Changing a minibinder against colicin, design by design

The target was a colicin from Pseudomonadota, possibly a single domain of it: MIFVTGLPDWLVACFRIALLGEIYQNIRAIAVGYSEGSELLIRYYLDREPTDFDRESAEIVITNLEAAITEVRLSKVDVECIYTSDLQRDLPPLSGFIYARREIS

The starting minibinder was: QNFRFSPEQLAQIEYFAKKSPKFKELADLMREVQKDPAAIRKYRKRIRELLREISMEEGEDDPELKRILKLFKEMFKHFLRKVRDLNQ

This is the structural model for those sequences.
Amino acid sequence: MIFVTGLPDWLVACFRIALLGEIYQNIRAIAVGYSEGSELLIRYYLDREPTDFDRESAEIVITNLEAAITEVRLSKVDVECIYTSDLQRDLPPLSGFIYARREIS
Amino acid sequence: QNFRFSPEQLAQIEYFAKKSPKFKELADLMREVQKDPAAIRKYRKRIRELLREISMEEGEDDPELKRILKLFKEMFKHFLRKVRDLNQ
């Protein structure tokens, strides 16, 4: 999957709606990959090994997101939950981050 | 709670299930989850995939199908939250 650089404004607006009430303390950052073929990858960077809670939470966000999108049909939507201890600035942003918690370095 | 379909909605679900094998599978899975919410863990990826595929293949040309799919999406989120919150 080849991601564009940057996230379209309409997609950012949809994620803003989809994430209301869905951010929790273990989420370090959420990166989004978006392709010209309207393929979407949502990557959660977590501060713990992923659990069913994390995977189920991501599914709720995807469902919210697809309900918010009215003008474009996504051809593919994938989610990844990844535990990492890397510095936040070193986390791959894909097309761009839509959420990053404050971290003290 | 409150995912009871009216007689008209049940007739619509039956109508679409006869026309679309994917819709029939989706309806059967949603019925199973309604009986046993824990089943959503087994089927979440498949339900998600079916919701997306039916929307793409059937399109939004049929307002009745769109309404039923919206209800199934709300049911899906409801049961996911229910099961997720039991694990806290």

Every structure and binding outcome described here came from computation rather than experiment.

1. The first change was E53Q, in the binder's third helix, where E53 had no lasting contact with the target. For this variant, binding probably persisted about unchanged. Q53 also stayed clear of the target. Elsewhere, binder E60 gained a salt bridge to target R73, while binder M56 slipped off target S75 and binder R84 off target I60. The starting design remained the incumbent, the best so far and the basis for the next design.

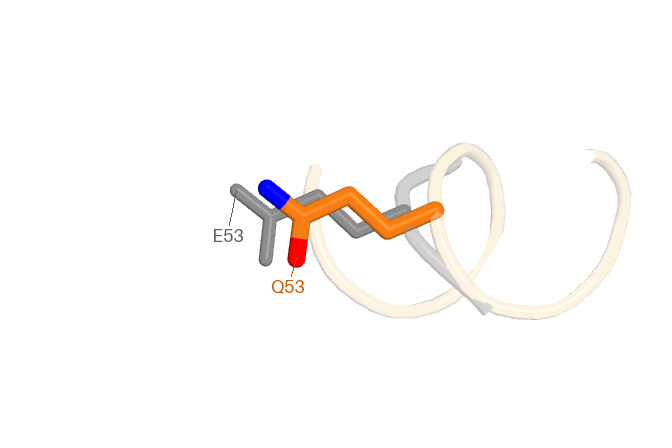
E53Q, with no target residue near enough to draw; close-ups show the old side chain in gray, the new one in orange and target residues in blue. Each close-up shows one of several predicted models, with close polar atoms joined by dashes; the text counts only contacts that most of the models share.

2. R52F/R84I replaced two binder arginines. R52, in helix 3, had hydrogen-bonded to the backbone of target S75. R84, in helix 4, had lain against target F53, E56, S57 and I60, with a salt bridge to E22 and a hydrogen bond to S57. The pair was predicted to disfavor binding and was dropped. F52 rested on target L74, S75 and K76, while I84 reached only target F53 and E56. The new hydrophobic contacts apparently did not repay the lost polar bonds.

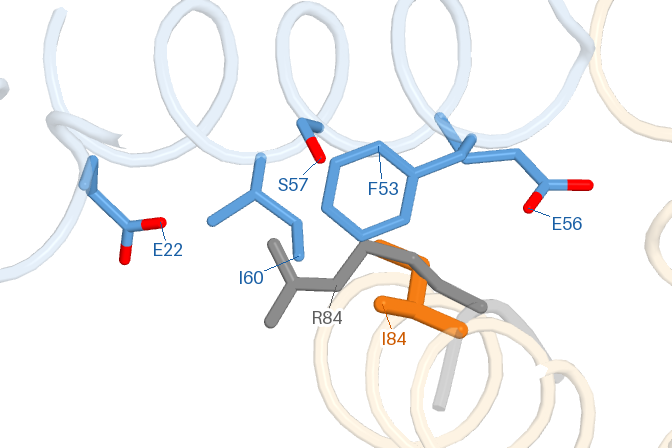
R84I beside target E22, F53, E56, S57 and I60.

3. R48F/R84V combined a change at binder R84 with one at R48 in helix 3, which had leaned on target E59 and I62 and formed a salt bridge with E59. After these changes, the predicted affinity was much lower, and the incumbent stayed. The binder could not be placed reliably, so no new contacts could be read. Removing positive charges that paired with target glutamates was a plausible cause.

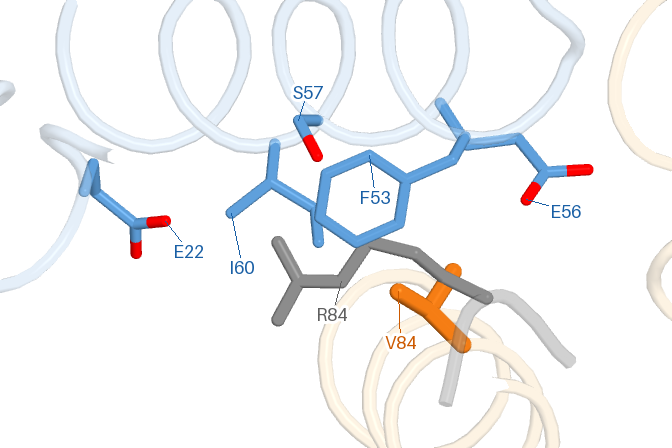
R84V with target E22, F53, E56, S57 and I60.

4. R48Q/L80F altered binder R48, the partner of target E59, and L80 in helix 4, which had nestled against target E56, E59 and I60. In this binder, the changes reduced modelled binding and were discarded. Q48 hydrogen-bonded to target T63 and the backbone of E59, and F80 kept leucine's neighbors, while several surrounding contacts rearranged. The lost salt bridge or the bulkier ring could have been responsible.

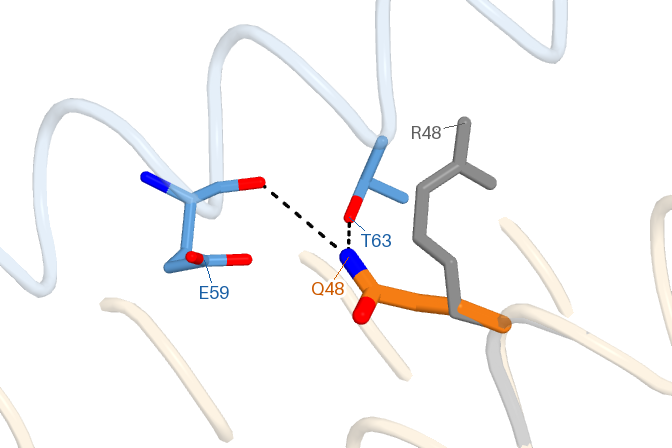
R48Q near target E59 and T63, with the old binder laid onto the new pose.

5. E60M/R84S changed binder E60, a loop residue that had only grazed target R73, together with R84 and its network around target E22 and S57. The model suggested that this hindered recognition of the target, so the incumbent stood. M60 made no persistent contact. S84 touched target F53 and hydrogen-bonded to E56, but a short, neutral serine could not replace the bridge to E22, which may explain the decline.

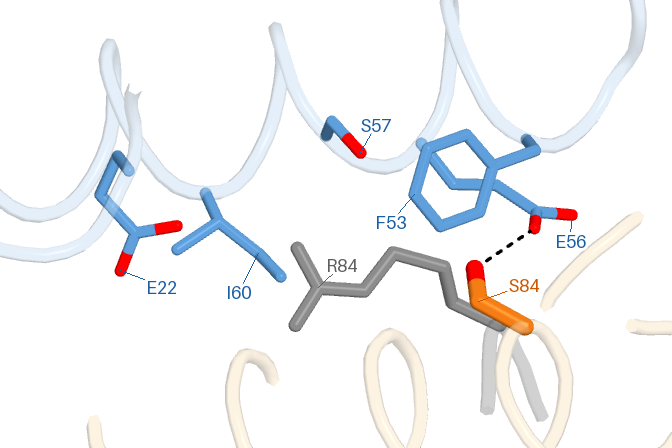
R84S alongside target E22, F53, E56, S57 and I60.

6. K22R exchanged one basic residue for another in the binder's second helix, where K22 had not engaged the target. Following the change, the complex was predicted to be about equally stable. R22 found no partner either, and small contact shifts elsewhere seemed to matter little. The change was not kept.

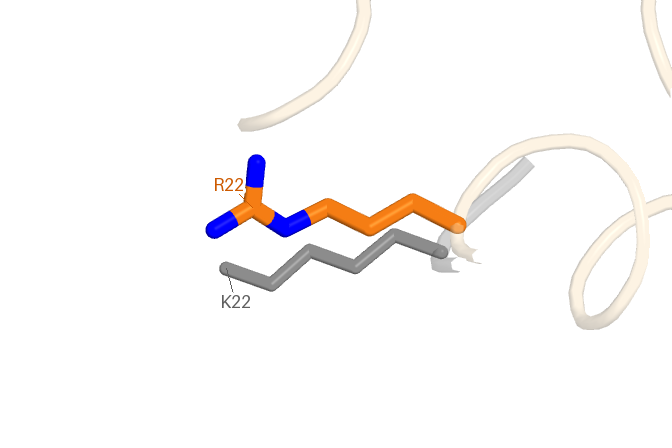
K22R, with no target residue close enough to show.

7. R52G/R84K removed the binder side chain at 52, where arginine had bonded to the backbone of target S75, and put lysine in place of R84, the partner of target E22. For this variant, binding probably deteriorated sharply, and it was set aside. G52 lost touch with the target. K84 preserved the E22 salt bridge and the hydrogen bond to target S57, though not the contact with I60. Glycine may have loosened helix 3, but the lysine's share of the loss could not be separated.

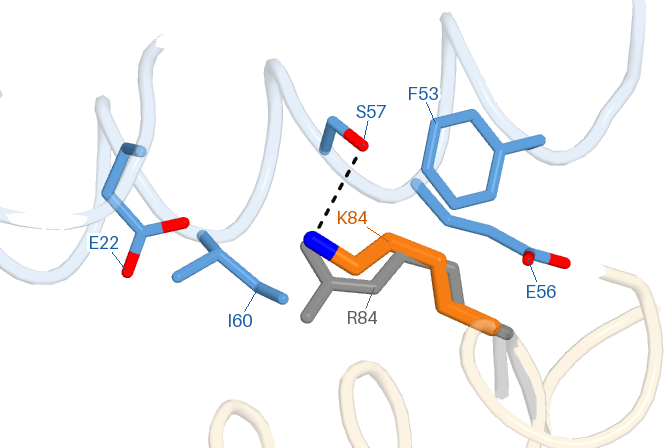
R84K with target E22, F53, E56, S57 and I60.

8. F76K/R81T changed two residues in the binder's fourth helix. F76 had merely brushed target E59 and T63, whereas R81 had formed a salt bridge with target E22 and lain against I60. The pair was predicted to favor binding and became the incumbent. K76 ran along target E59, formed a salt bridge with it and hydrogen-bonded to T63. T81 gave up the E22 bridge and only skimmed I60. Lysine likely suited this acidic, polar patch better than an aromatic ring, although neither change was tested alone.

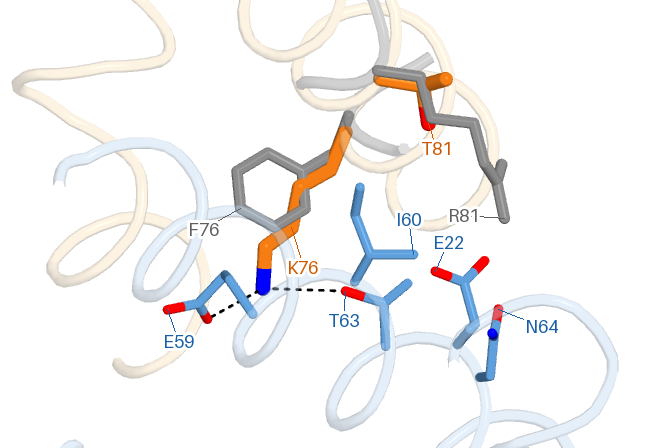
F76K/R81T among target E22, E59, I60, T63 and N64.

9. R84L/Q88A replaced binder R84, still bonded to target E22 and S57, and the terminal Q88, which had rested on target F53. After these changes, the computed affinity was far lower, and the incumbent held. L84 retained contact with target F53, E56 and I60 but could make neither polar bond, and A88 no longer reached the target. With R81 already gone, this design left target E22 without a salt bridge, which may have deepened the loss.

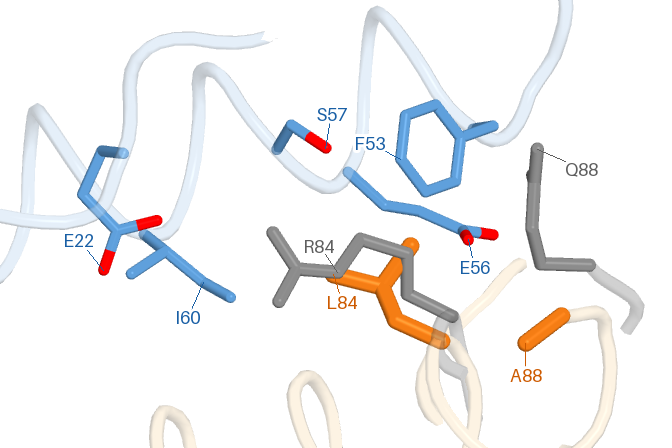
R84L/Q88A near target E22, F53, E56, S57 and I60.

10. K76Q/T81V revisited binder K76, which bonded to target E59 and T63, and T81, which lay at the fringe of target I60. In this binder, the pair reduced predicted binding and was not adopted. Q76 only grazed target T63, while V81 settled more closely against I60. The extra hydrophobic contact apparently failed to offset the lost bonds, supporting the idea that lysine's charge mattered at 76.

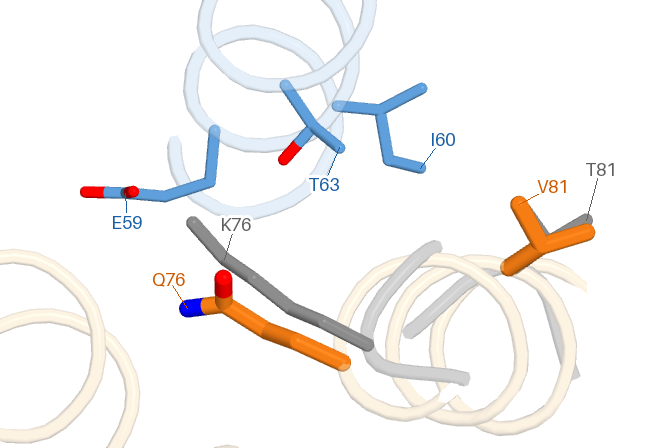
K76Q/T81V beside target E59, I60 and T63.

11. M56V/R84K shortened binder M56 in helix 3, which had touched target S75, and substituted lysine for R84, the partner of target E22 and S57. The model suggested that this hindered recognition, and the incumbent was retained. V56 made only glancing contact with target R73 and L74. K84 lay against target F53, E56, S57 and I60, but here formed neither the salt bridge nor the hydrogen bond. Lysine thus seemed an unreliable substitute for arginine's longer, forked side chain, though valine may also have contributed.

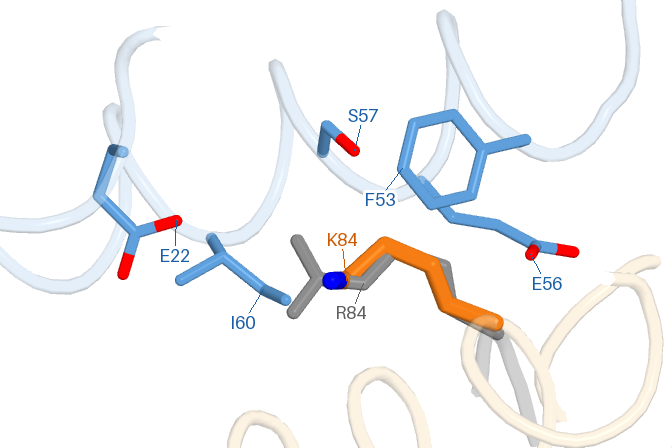
R84K next to target E22, F53, E56, S57 and I60.

12. L80P replaced the binder leucine that sat against target E56, E59 and I60. Following this change, the modelled complex was far less stable, and the design was dropped. No trustworthy binding arrangement emerged. Proline lacks the backbone NH needed for helical hydrogen bonding, so it probably distorted helix 4 as well as removing leucine's contacts.

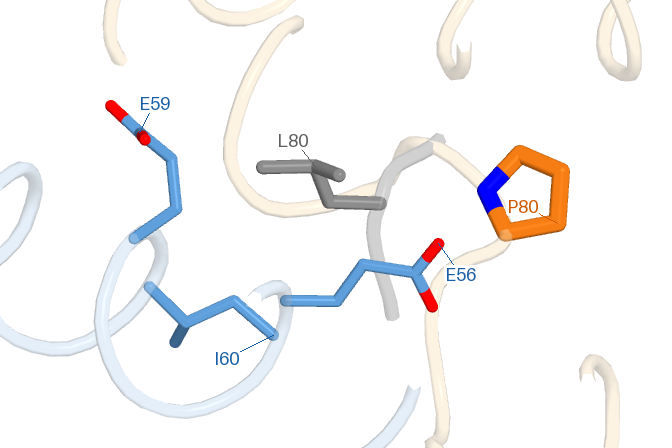
L80P with target E56, E59 and I60, the variant laid onto the earlier design's pose.

13. L80Y/R84V changed binder residues one helical turn apart, which between them had covered target F53, E56, S57, E59 and I60 and bridged to E22. For this variant, binding probably deteriorated greatly, leaving the incumbent in place. The binder's position on the target was too uncertain to interpret. Tyrosine may have crowded the interface, while valine could not supply arginine's polar bonds.

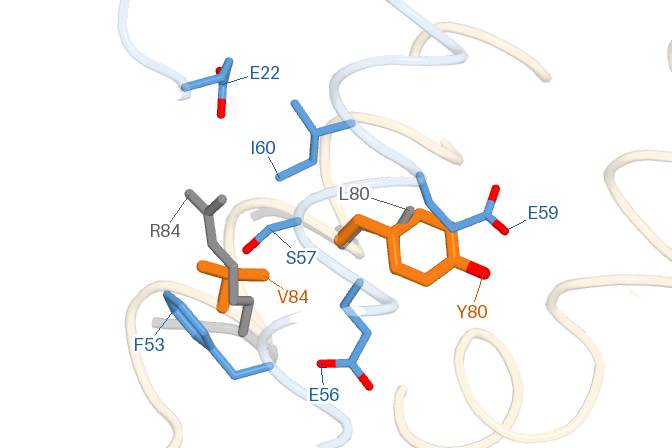
L80Y/R84V amid target E22, F53, E56, S57, E59 and I60.

14. L65F enlarged a residue in the binder's fourth helix that had made no consistent target contact. The change had a roughly neutral predicted influence on binding and was not carried forward. F65 remained out of contact too, so its larger hydrophobic surface presumably had nothing to offer the target.

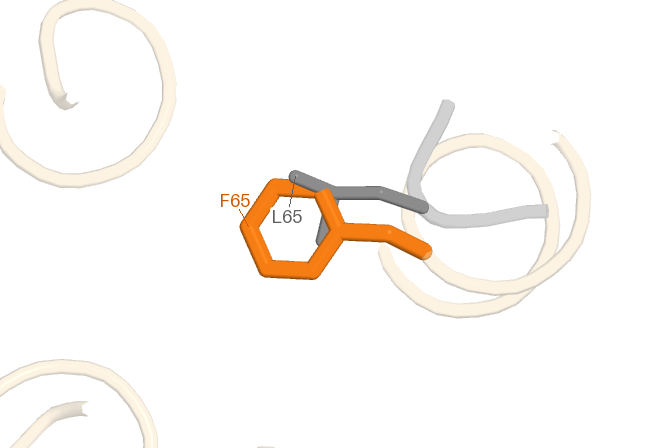
L65F, with no target residue within drawing range.

15. S55W put a large aromatic residue in the binder's third helix, where serine had just brushed target R73. After the change, the predicted affinity was about the same, and the incumbent stayed. Tryptophan can stack against arginine, but W55 came no further into contact than serine had. This position seemed to tolerate bulk without using it.

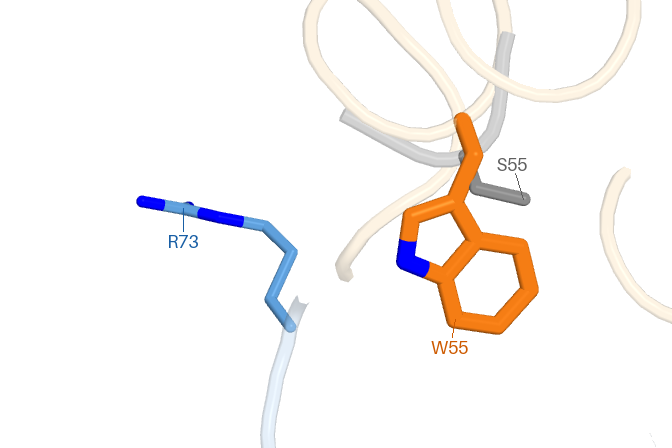
S55W beside target R73.

16. R44A trimmed an arginine in the binder's third helix that had lain against target E59 and formed a salt bridge with it. In this binder, the change did not appreciably alter computed binding, and it was not kept. A44 still touched E59, without the bridge. Binder R48 and K76 also paired with that glutamate, which probably made R44's charge redundant.

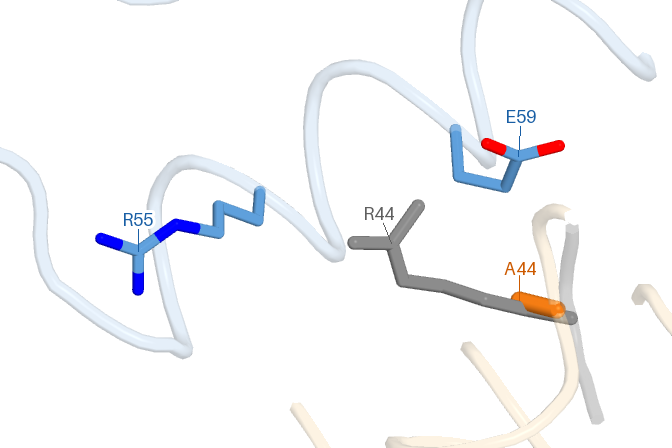
R44A near target R55 and E59.

17. K73Y changed a lysine in the binder's fourth helix that had scarcely reached target T63. The model suggested that it enhanced recognition of the target, and it became the incumbent. Y73 lay against target E66 and A67. Elsewhere, binder R48 gained a salt bridge to target D78, and binder K76 drew against target T63. The broad ring likely covered helical surface that the flexible lysine had left unused, and as a lone change it could take the credit.

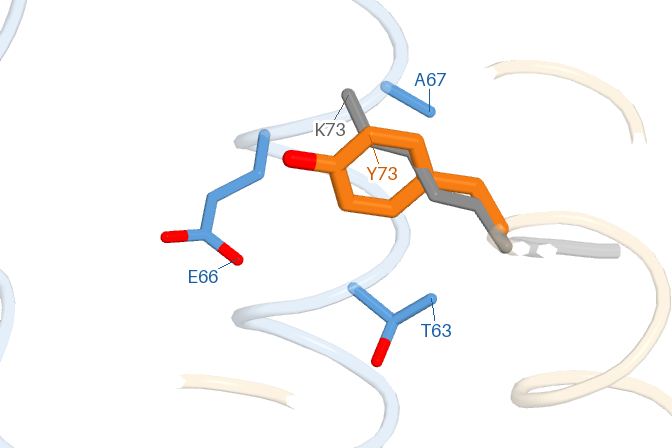
K73Y with target T63, E66 and A67.

18. R48K/L80F changed binder L80, seated on target E56, E59 and I60, and binder R48, which by now bridged to target E59 and D78, touched I62 and hydrogen-bonded to the backbone of V77. Following these changes, the complex was predicted to be much less stable, and the incumbent stood. K48 only skimmed target E59, I62 and V77, while F80 kept leucine's neighbors. Binder R52 also lost its salt bridge to target E66. Lysine apparently could not reproduce arginine's network despite sharing its charge, but L80F, also present in design 4, may have contributed both times.

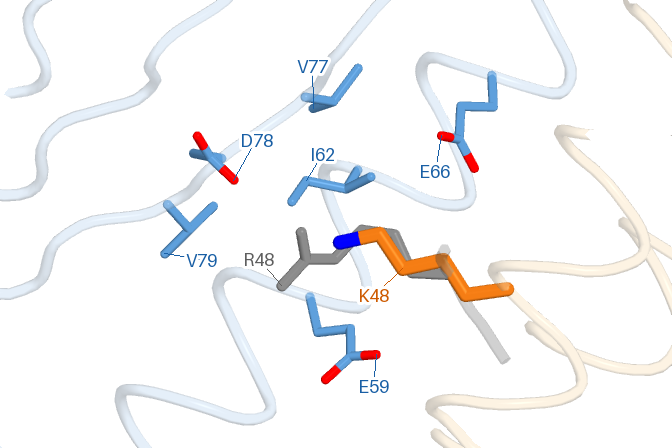
R48K among target E59, I62, E66, V77, D78 and V79.

19. K35A removed a charge from the binder's second helix, where K35 had no sustained contact with the target. For this variant, binding probably remained about unchanged. A35 likewise stayed away from the target, consistent with a position outside the interface, and the change was not adopted.

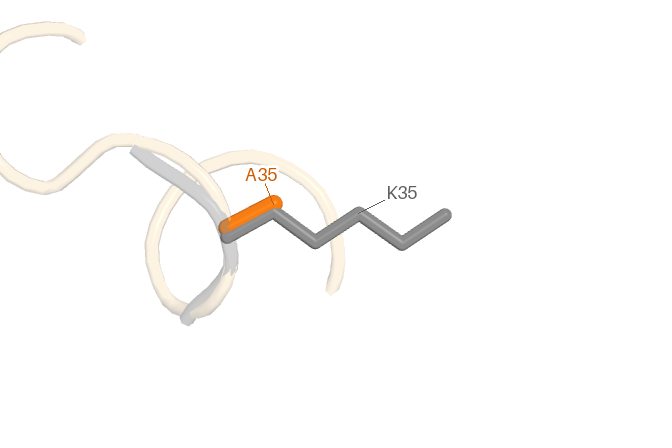
K35A, with no target residue near enough to appear.

The best design overall was design 17, which carried K73Y/F76K/R81T and was predicted to bind far better than the start, with a confidently modelled interface. Its sequence was: QNFRFSPEQLAQIEYFAKKSPKFKELADLMREVQKDPAAIRKYRKRIRELLREISMEEGEDDPELKRILKLFYEMKKHFLTKVRDLNQ

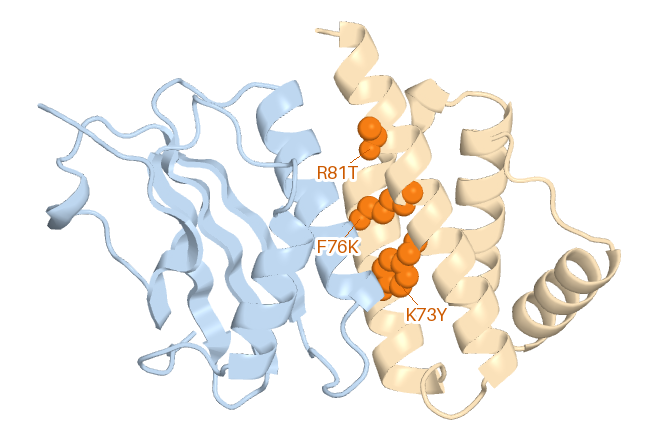
The whole final complex, with the target in pale blue, the binder in pale orange and the side chains that differ from the start as orange spheres.

For this target, the predictions favored long, basic side chains on binder helices 3 and 4, facing an acidic surface. Binder R84 linked target E22 and S57 while covering F53 and I60, binder R48 spanned target E59 and D78, and binder K76 joined target E59 and T63. Binder R52 added a bridge to target E66. Every design that replaced R48, R52 or R84 fared worse, even with lysine at 48 or 84, although each carried a second change.

Among these charges, the predictions favored leucine at binder position 80, against target I60, and tyrosine at binder position 73, over target E66 and A67. They argued against proline at 80 and, less conclusively, against aromatic rings there or glycine at 52. Not every salt bridge appeared necessary, since binder R44 and R81 could be spared where another residue served the same glutamate. Changes at binder positions 22, 35, 53, 55 and 65, with little or no target contact, offered no predicted gain.